# Fitting a minibinder to an open strand edge on the zinc uptake regulation protein

This site on the zinc uptake regulation protein from Alphaproteobacteria poses a mixed chemical problem. An exposed strand edge offers backbone hydrogen bonds, while the surface beside it is hydrophobic and fringed with charges. A binder must pair with the edge and cover that surface at once.

Target sequence: MTVVLGMKSALPEPNHDHTRCVDEAIAVAVQVCRLNKSRFTRLRRQVLELIWTSHQPVGAYSVLELMNAEGEGNVAPMTVYRAIDFLIENGLVHRIASRNAYVGCNHPEAPHTGHFLICRDCGQVAEIEEQAISNALVAGAERAGFDGVSSMVEIEGRCRDCREATNG

Starting minibinder, 79 residues: MNVRIPEDLLLELLGKEKKVLVTVEVEDDPPVRMELELGPGSSLSEETRKRLKEEMIPVTKVIIEVLKRMEEEENAKNN

Computed backbone of the complex, before any changes:
């Protein structure tokens, strides 16, 4: 039996129109990039759209395959990695290290904790914004002799919807 | 919720970067995976690895208690 938290603040609601979520994410990205004085090129937009189309973490190879299928043809892997790096630098995408994959950020304007809940059944990801976790990590790392620590916590479990589907 | 502290807490060096992946498996709970990025002056000596393993146990307990509290709050909202 695993403990699972509800997936709320980092993900769209279930049954949400995916097209509208993607459009909203793109609109926010344009604004964020203007404020950061960063160039939100057509390529960077396309990569972000592909990441947002799935509510699950998407690997770089999957993005590359989708870009080539959509008629761009012969897109180099390095081109995809550079676009993803740009999106991460601007807070538009999060890297999920345990899955070597990426998700769109629902709140690109907010500070990021780097702490995530991941549903092992459906792959949904939610960001945890609890200061107590950050405080414990910093204190523990300092006691272990680390300084200047940044951290990421990834927790696998089952979301409420997946738990209810199996328990009836 | 019972937390069991495994003796085989895993510390993995992620490539040549100064990153450490800490995985703690908890009986009846999902594993907790923590990635720590070391500061410029830090090193991952055997002594530091031992201390990190020791210090990440209470950190994991805090994380689990926070998750329990969040689950209790979610259940209260759905009543």
């Amino acid at each position: 039996m695993t403990v699972v938290l509800g997936m709320k603040s980092a993900l769209p609601e279930p049954n949400h129109d995916h097209t509208r979520c993607v459009d909203e994410a793109i609109a926010v990205a344009v604004q964020v990039c203007r404020l950061n004085k960063s160039r939100f090129t057509r390529l960077r937009r396309q990569v972000l759209e592909l990441i947002w189309t799935s509510h699950q973490p998407v690997g770089a190879y999957s993005v590359l395959e989708l870009m080539n299928a959509e008629g761009e043809g012969n897109v180099a892997p390095m081109t995809v990695y550079r676009a993803i790096d740009f999106l991460i630098e601007n807070g538009l995408v999060h890297r999920i290290a345990s899955r070597n994959a990426y998700v769109g950020c629902n709140h690109p304007e907010a500070p990021h904790t780097g702490h995530f809940l991941i549903c092992r059944d459906c792959g949904q990801v939610a960001e945890i914004e609890e200061q107590a976790i950050s405080n414990a990590l910093v204190a523990g790392a300092e006691r272990a002799g680390f300084d200047g620590v940044s951290s990421m916590v990834e927790i696998e479990g089952r979301c409420r919807d997946c738990r209810e589907a199996t328990n009836g | 919720m019972n937390v069991r502290i495994p003796e085989d807490l895993l510390l993995e060096l992620l490539g040549k970067e100064k990153k450490v992946l800490v995985t703690v498996e908890v009986e009846d709970d999902p594993p907790v995976r923590m990635e720590l990025e070391l500061g410029p002056g830090s090193s991952l000596s055997e002594e530091t690895r031992k201390r990190l393993k020791e210090e990440m146990i209470p950190v994991t307990k805090v994380i689990i208690e926070v998750l329990k509290r969040m689950e209790e709050e979610e259940n209260a909202k759905n009543n």

Initially, the binder's third strand pairs with target Ser150, Met152 and Glu154, and its helix lies across target Ile133, Leu137, Gly140 and Ala144. All structures and binding effects here, however plausible, are computed and not measured.

Each mutant is compared with its parent, the best design so far. Mutations are always in the binder, and target residues are labelled as such.

## Pro30Ile + Met34Phe + Thr48Arg

Predicted binding improves, and this mutant becomes the parent. On the third strand, position 30 trades target Glu156 and Gly157 for hydrophobic Val3, while Phe34 keeps methionine's partners, target Leu137 and Val153. In the helix, Arg48 stays against target Phe146 and adds a hydrogen bond to the target Gly145 backbone. Any of these mutations could be responsible.

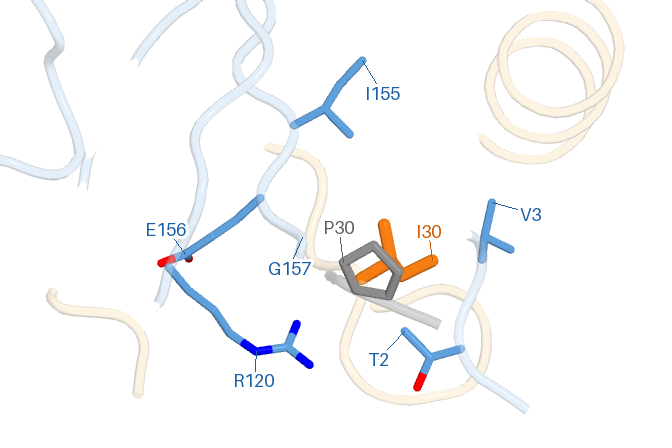
Pro30Ile, with the old side chain gray, the new one orange, and target residues including Val3, Glu156 and Gly157 blue. Here and below, any dashes link polar atoms that lie close in one sampled model; the text follows the consensus of the predictions, so the two can differ.

## Leu13Asp + Phe34Met

Computed binding is essentially unaltered, so the parent stays. Position 13, on the first strand, has no lasting target contact in either form. Met34 keeps target Val153 but loses Leu137, which suggests that the aromatic ring is dispensable in this background.

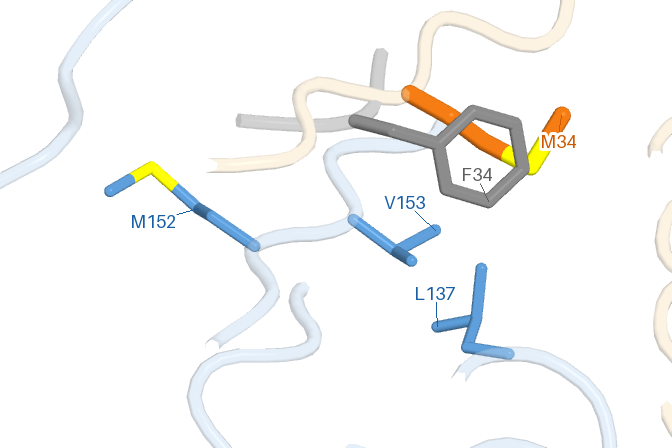
Phe34Met beside target Leu137, Met152 and Val153.

## Arg33Asn

The predicted consequence for complex formation is a loss. Arg33 rests against target Ser98 and pairs its backbone with target Glu154. Asn33 does neither, and the binder settles differently, with its Val20 now bonding to the target's strand edge. Asparagine's low preference for strands may undermine the original pairing.

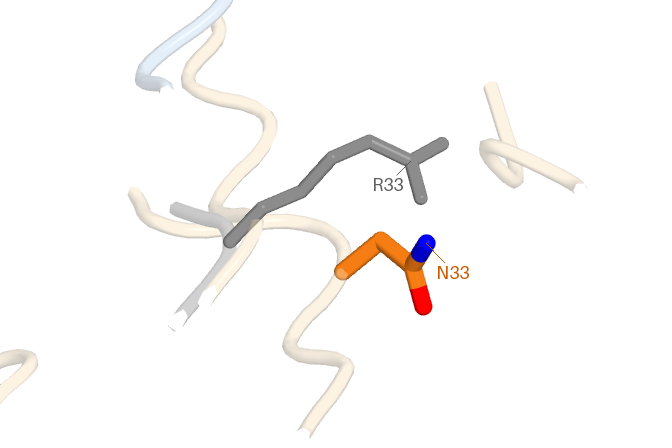
Arg33Asn, with the old binder laid onto the new pose and no target residue near enough to draw.

## Met56Asn + Glu71Trp

For binding to the target, this pair is predicted to be very harmful. In the parent helix, Met56 covers target Gly140 and Glu71 touches target Val4. The mutant cannot be placed reliably, so lost hydrophobic cover at 56 and crowding at 71 are only possible explanations.

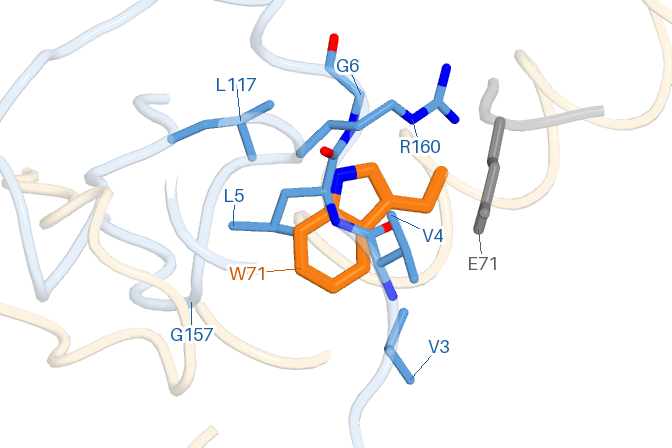
Glu71Trp laid onto the parent's pose, near target Val4, Leu5 and Arg160.

## Leu14Met + Phe34Met

Predicted binding is greatly weakened relative to the parent. Position 14, previously clear of the target, now grazes target Arg95, while position 34 leaves target Leu137 and Val153. The binder repositions, and its Arg33 and Glu35 lose their backbone pairing. Since Phe34Met is tolerated alongside Leu13Asp, the likelier cause is Leu14Met or the combination.

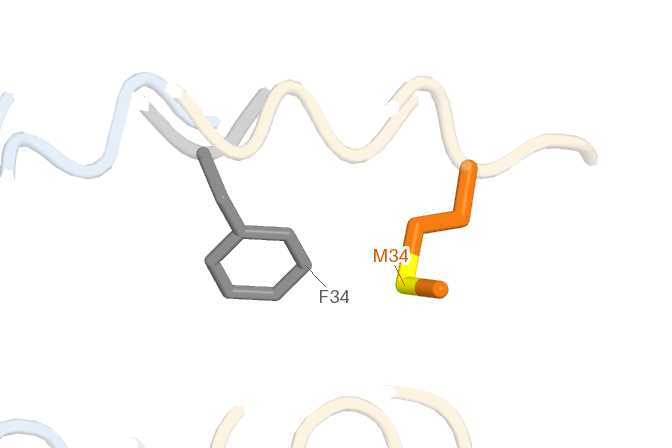
Phe34Met, with the old binder superposed on the new pose and no target residue within drawing range.

## Glu27Gly + Glu37Lys

Binding is computed to be tighter, and both mutations carry forward. Loop position 27 stays off the interface. Glu37 hydrogen-bonds to target Ser150, whereas Lys37 pairs its backbone with target Asp147 and Gly148, and binder Glu35 switches its pairing from target Met152 to Ser150. Replacing a negative charge near target Asp147 may help, although no salt bridge appears and neither mutation is tested alone.

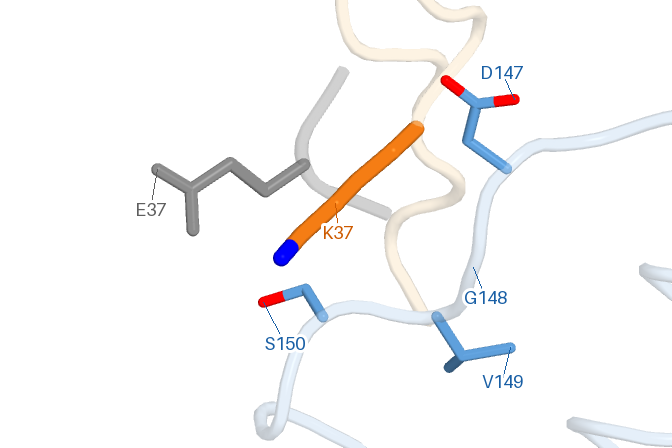
Glu37Lys beside target Asp147, Gly148 and Ser150.

## Glu35Val + Arg48Lys + Lys68Met

The modelled effect on complex formation is a loss. Val35 still lies against target Met152 and now pairs with it instead of Ser150. Lys48 preserves arginine's bond to target Gly145. Helix position 68 gives up target Met1 and Val3, and binder Pro31 loses its pairing with target Glu156. These losses may explain the result, but the blame cannot be divided.

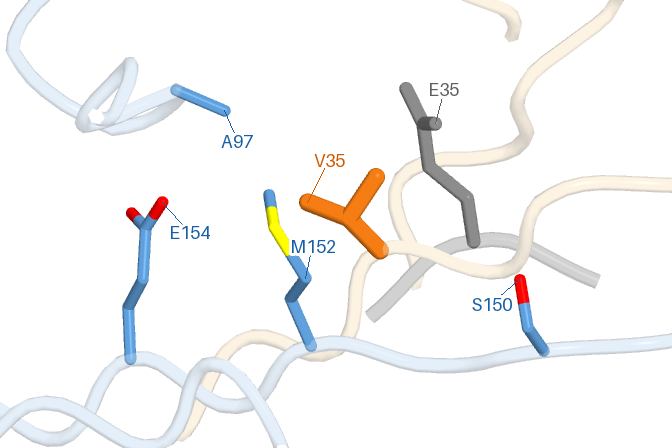
Glu35Val among target Ala97, Ser150, Met152 and Glu154.

## Leu36Thr + Glu55Ser

This pair is expected to be severely harmful to binding. Strand residue Leu36 contacts target Phe146 and Val149, while helix residue Glu55 lies along target Gly140 and Ala144 and forms a salt bridge with target Arg143. No dependable arrangement emerges for the mutant. Small polar replacements plausibly sacrifice both hydrophobic burial and charge pairing.

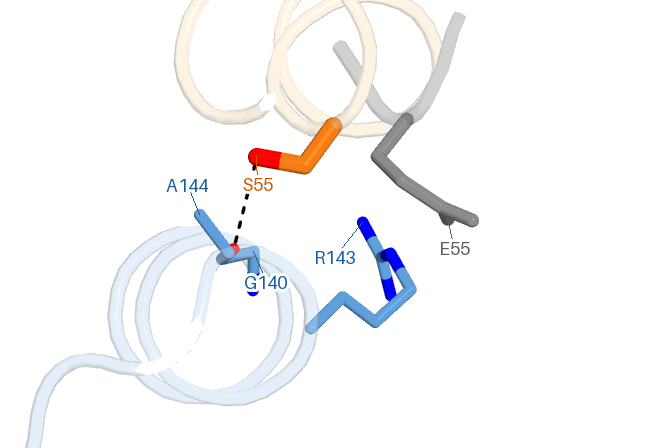
Glu55Ser opposite target Gly140, Arg143 and Ala144.

## Arg51Ala + Lys68Phe

Predicted binding weakens relative to the parent. Helix position 51 still touches target Ala144, and position 68 keeps target Met1 but loses Val3. Elsewhere, binder Leu36 leaves target Phe146, and binder Lys19 approaches the similarly charged target Arg95. Thinner packing and repulsion could both contribute.

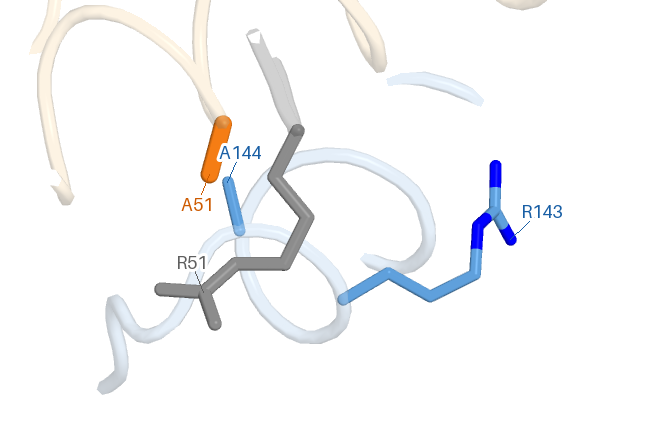
Arg51Ala beside target Arg143 and Ala144.

## Leu52Phe

The computed result is weaker binding. Both side chains reach from the helix to target Ala144 and Phe146, but with phenylalanine, binder Leu36 moves from target Val149 to Leu137, and binder Glu35 loses its backbone bond to target Ser150. The larger ring probably disturbs the neighbouring strand.

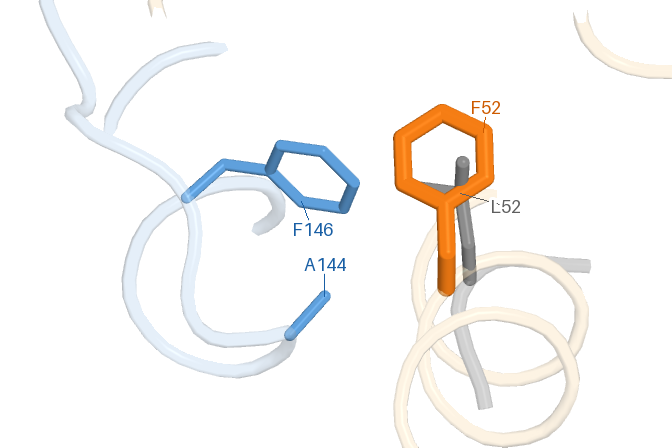
Leu52Phe against target Ala144 and Phe146.

## Phe34Ala + Met56Phe

Complex formation suffers a large predicted loss. In the parent, Phe34 covers target Leu137 and Val153, and Met56 covers target Gly140. The mutant's placement is too uncertain to read contacts from. Alanine may leave a cavity that a rigid ring at 56 cannot fill, or that ring may itself fit poorly.

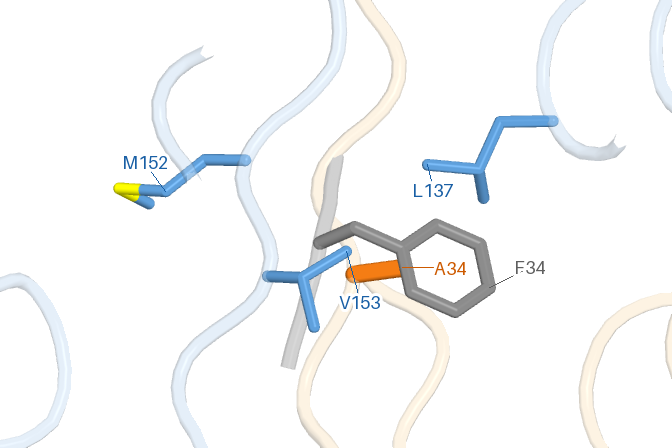
Phe34Ala near target Leu137, Met152 and Val153.

## Pro31Lys

For binding to the target, this mutation is predicted to be beneficial, and it joins the parent. Lys31 keeps the backbone bond to target Glu156 but loses proline's packing there. Binder Glu35 pairs with target Met152 again, binder Met56 gains target Leu137, and binder Val20 gains target Phe146. With no salt bridge from the lysine, the benefit may come from freeing the strand of proline's constraint.

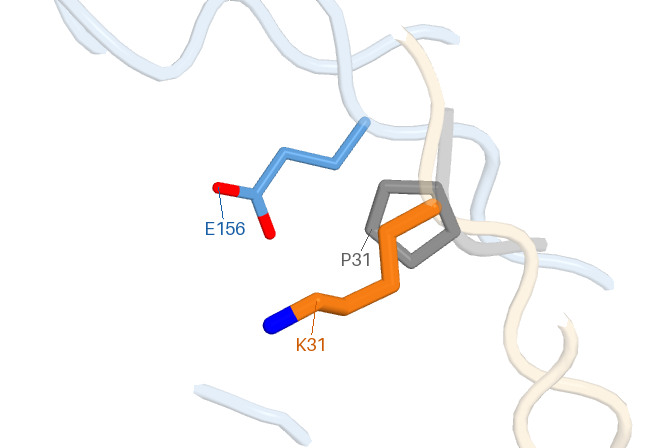
Pro31Lys beside target Glu156.

## Lys31Leu + Met56Arg

Predicted binding is far weaker than the parent's. Lys31 contributes a backbone bond to target Glu156, which leucine could in principle keep, whereas Met56 sits against target Leu137 and Gly140. No trustworthy complex is obtained. A charge on that hydrophobic patch is the likelier problem, though it is not isolated.

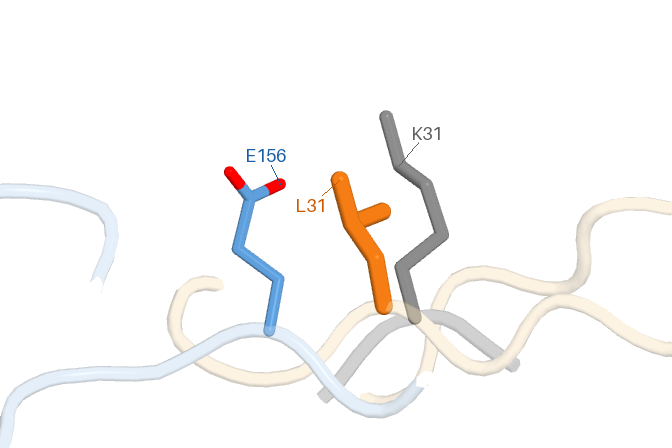
Lys31Leu beside target Glu156.

## Arg33Ile + Ile63Leu

Weaker binding is computed for this pair. Ile33 keeps the backbone pairing with target Glu154 but loses arginine's contact with target Ser98. Helix position 63 adds target Val153 to Ile133 and Ile155, yet binder Glu55 and Met56 slip off target Gly140 and Leu137, respectively. The helix may be seated less well.

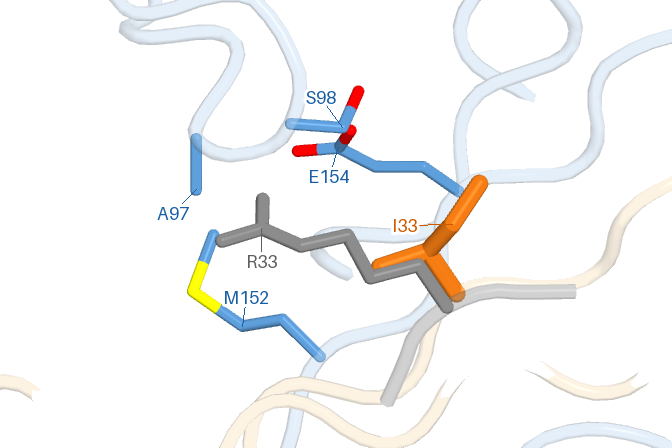
Arg33Ile near target Ala97, Ser98 and Glu154.

## Arg51Phe + Arg69His

The expected consequence for complex formation is a loss. Arg51 hydrogen-bonds to the backbone of target Arg143 and leans on target Ala144, which Phe51 only brushes. His69 drops arginine's salt bridge to target Glu130. Both helix positions seem to use arginine's long polar reach.

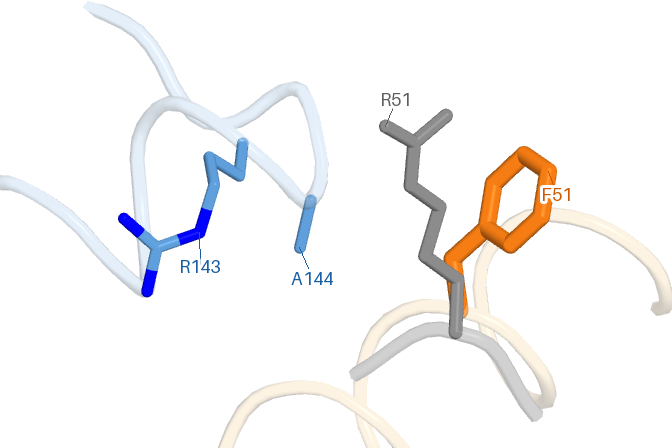
Arg51Phe beside target Arg143 and Ala144.

## Glu35Tyr + Glu71Asn

These mutations are predicted to benefit binding, and both are kept. Tyr35 retains the backbone pairing with target Met152, spreads across target Ala97, Met152 and Glu154, and hydrogen-bonds to the target Ser98 backbone. Asn71 stays against target Val4 and adds hydrogen bonds to target Arg160. A ring with a polar tip suits the mixed surface at 35, but either mutation could supply the gain.

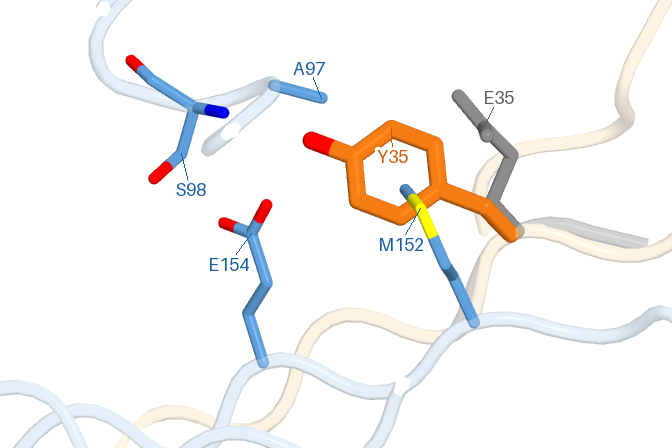
Glu35Tyr among target Ala97, Ser98, Met152 and Glu154.

## Ile30Pro + Tyr35Glu

Predicted binding weakens sharply relative to the parent. Pro30 keeps target Val3 and adds Ile155. Glu35 still touches target Met152 and gains a salt bridge to target Arg95, but loses target Ala97, Ser98 and Glu154, and its backbone bond moves to target Ser150. The charge pair apparently cannot offset the missing ring, the returning proline, or both.

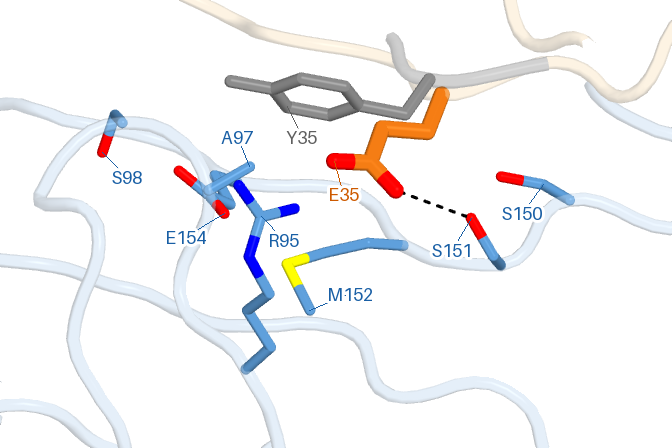
Tyr35Glu near target Arg95, Ala97, Ser98 and Met152.

## The resulting design

The best design overall is the Glu35Tyr + Glu71Asn mutant, with a confidently modelled interface and predicted binding far better than at the start. In full, it carries Glu27Gly + Pro30Ile + Pro31Lys + Met34Phe + Glu35Tyr + Glu37Lys + Thr48Arg + Glu71Asn.

Final sequence: MNVRIPEDLLLELLGKEKKVLVTVEVGDDIKVRFYLKLGPGSSLSEERRKRLKEEMIPVTKVIIEVLKRMNEEENAKNN

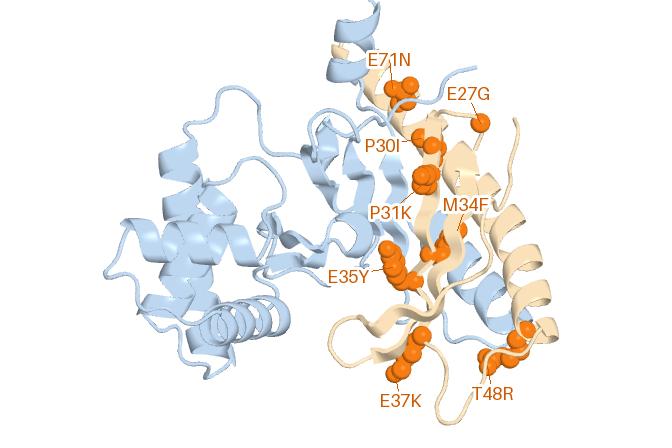
The final complex, with the target pale blue, the binder pale orange, and side chains that differ from the start as orange spheres.

## What this target wants

The predictions favor a binder strand whose positions 31, 33 and 35 pair with target Glu156, Glu154 and Met152. The clearest preferences, from single mutations, are lysine over proline at 31, arginine over asparagine at 33, and leucine over phenylalanine at helix position 52.

The rest is inferred from combined mutations. The predictions favor tyrosine at 35, isoleucine at 30 and 63, phenylalanine or possibly methionine at 34, leucine at 36 and methionine at 56. Around this largely hydrophobic centre, they favor polar side chains with specific partners: Arg48 and Arg51 for the target backbone, Glu55 for target Arg143, Arg69 for target Glu130, and Asn71 for target Arg160.

They disfavor poor strand formers along the paired edge, extra bulk at 52, and small or polar replacements in the centre. Every mutant that replaces Met56 is predicted to bind far worse, although each also carries another mutation.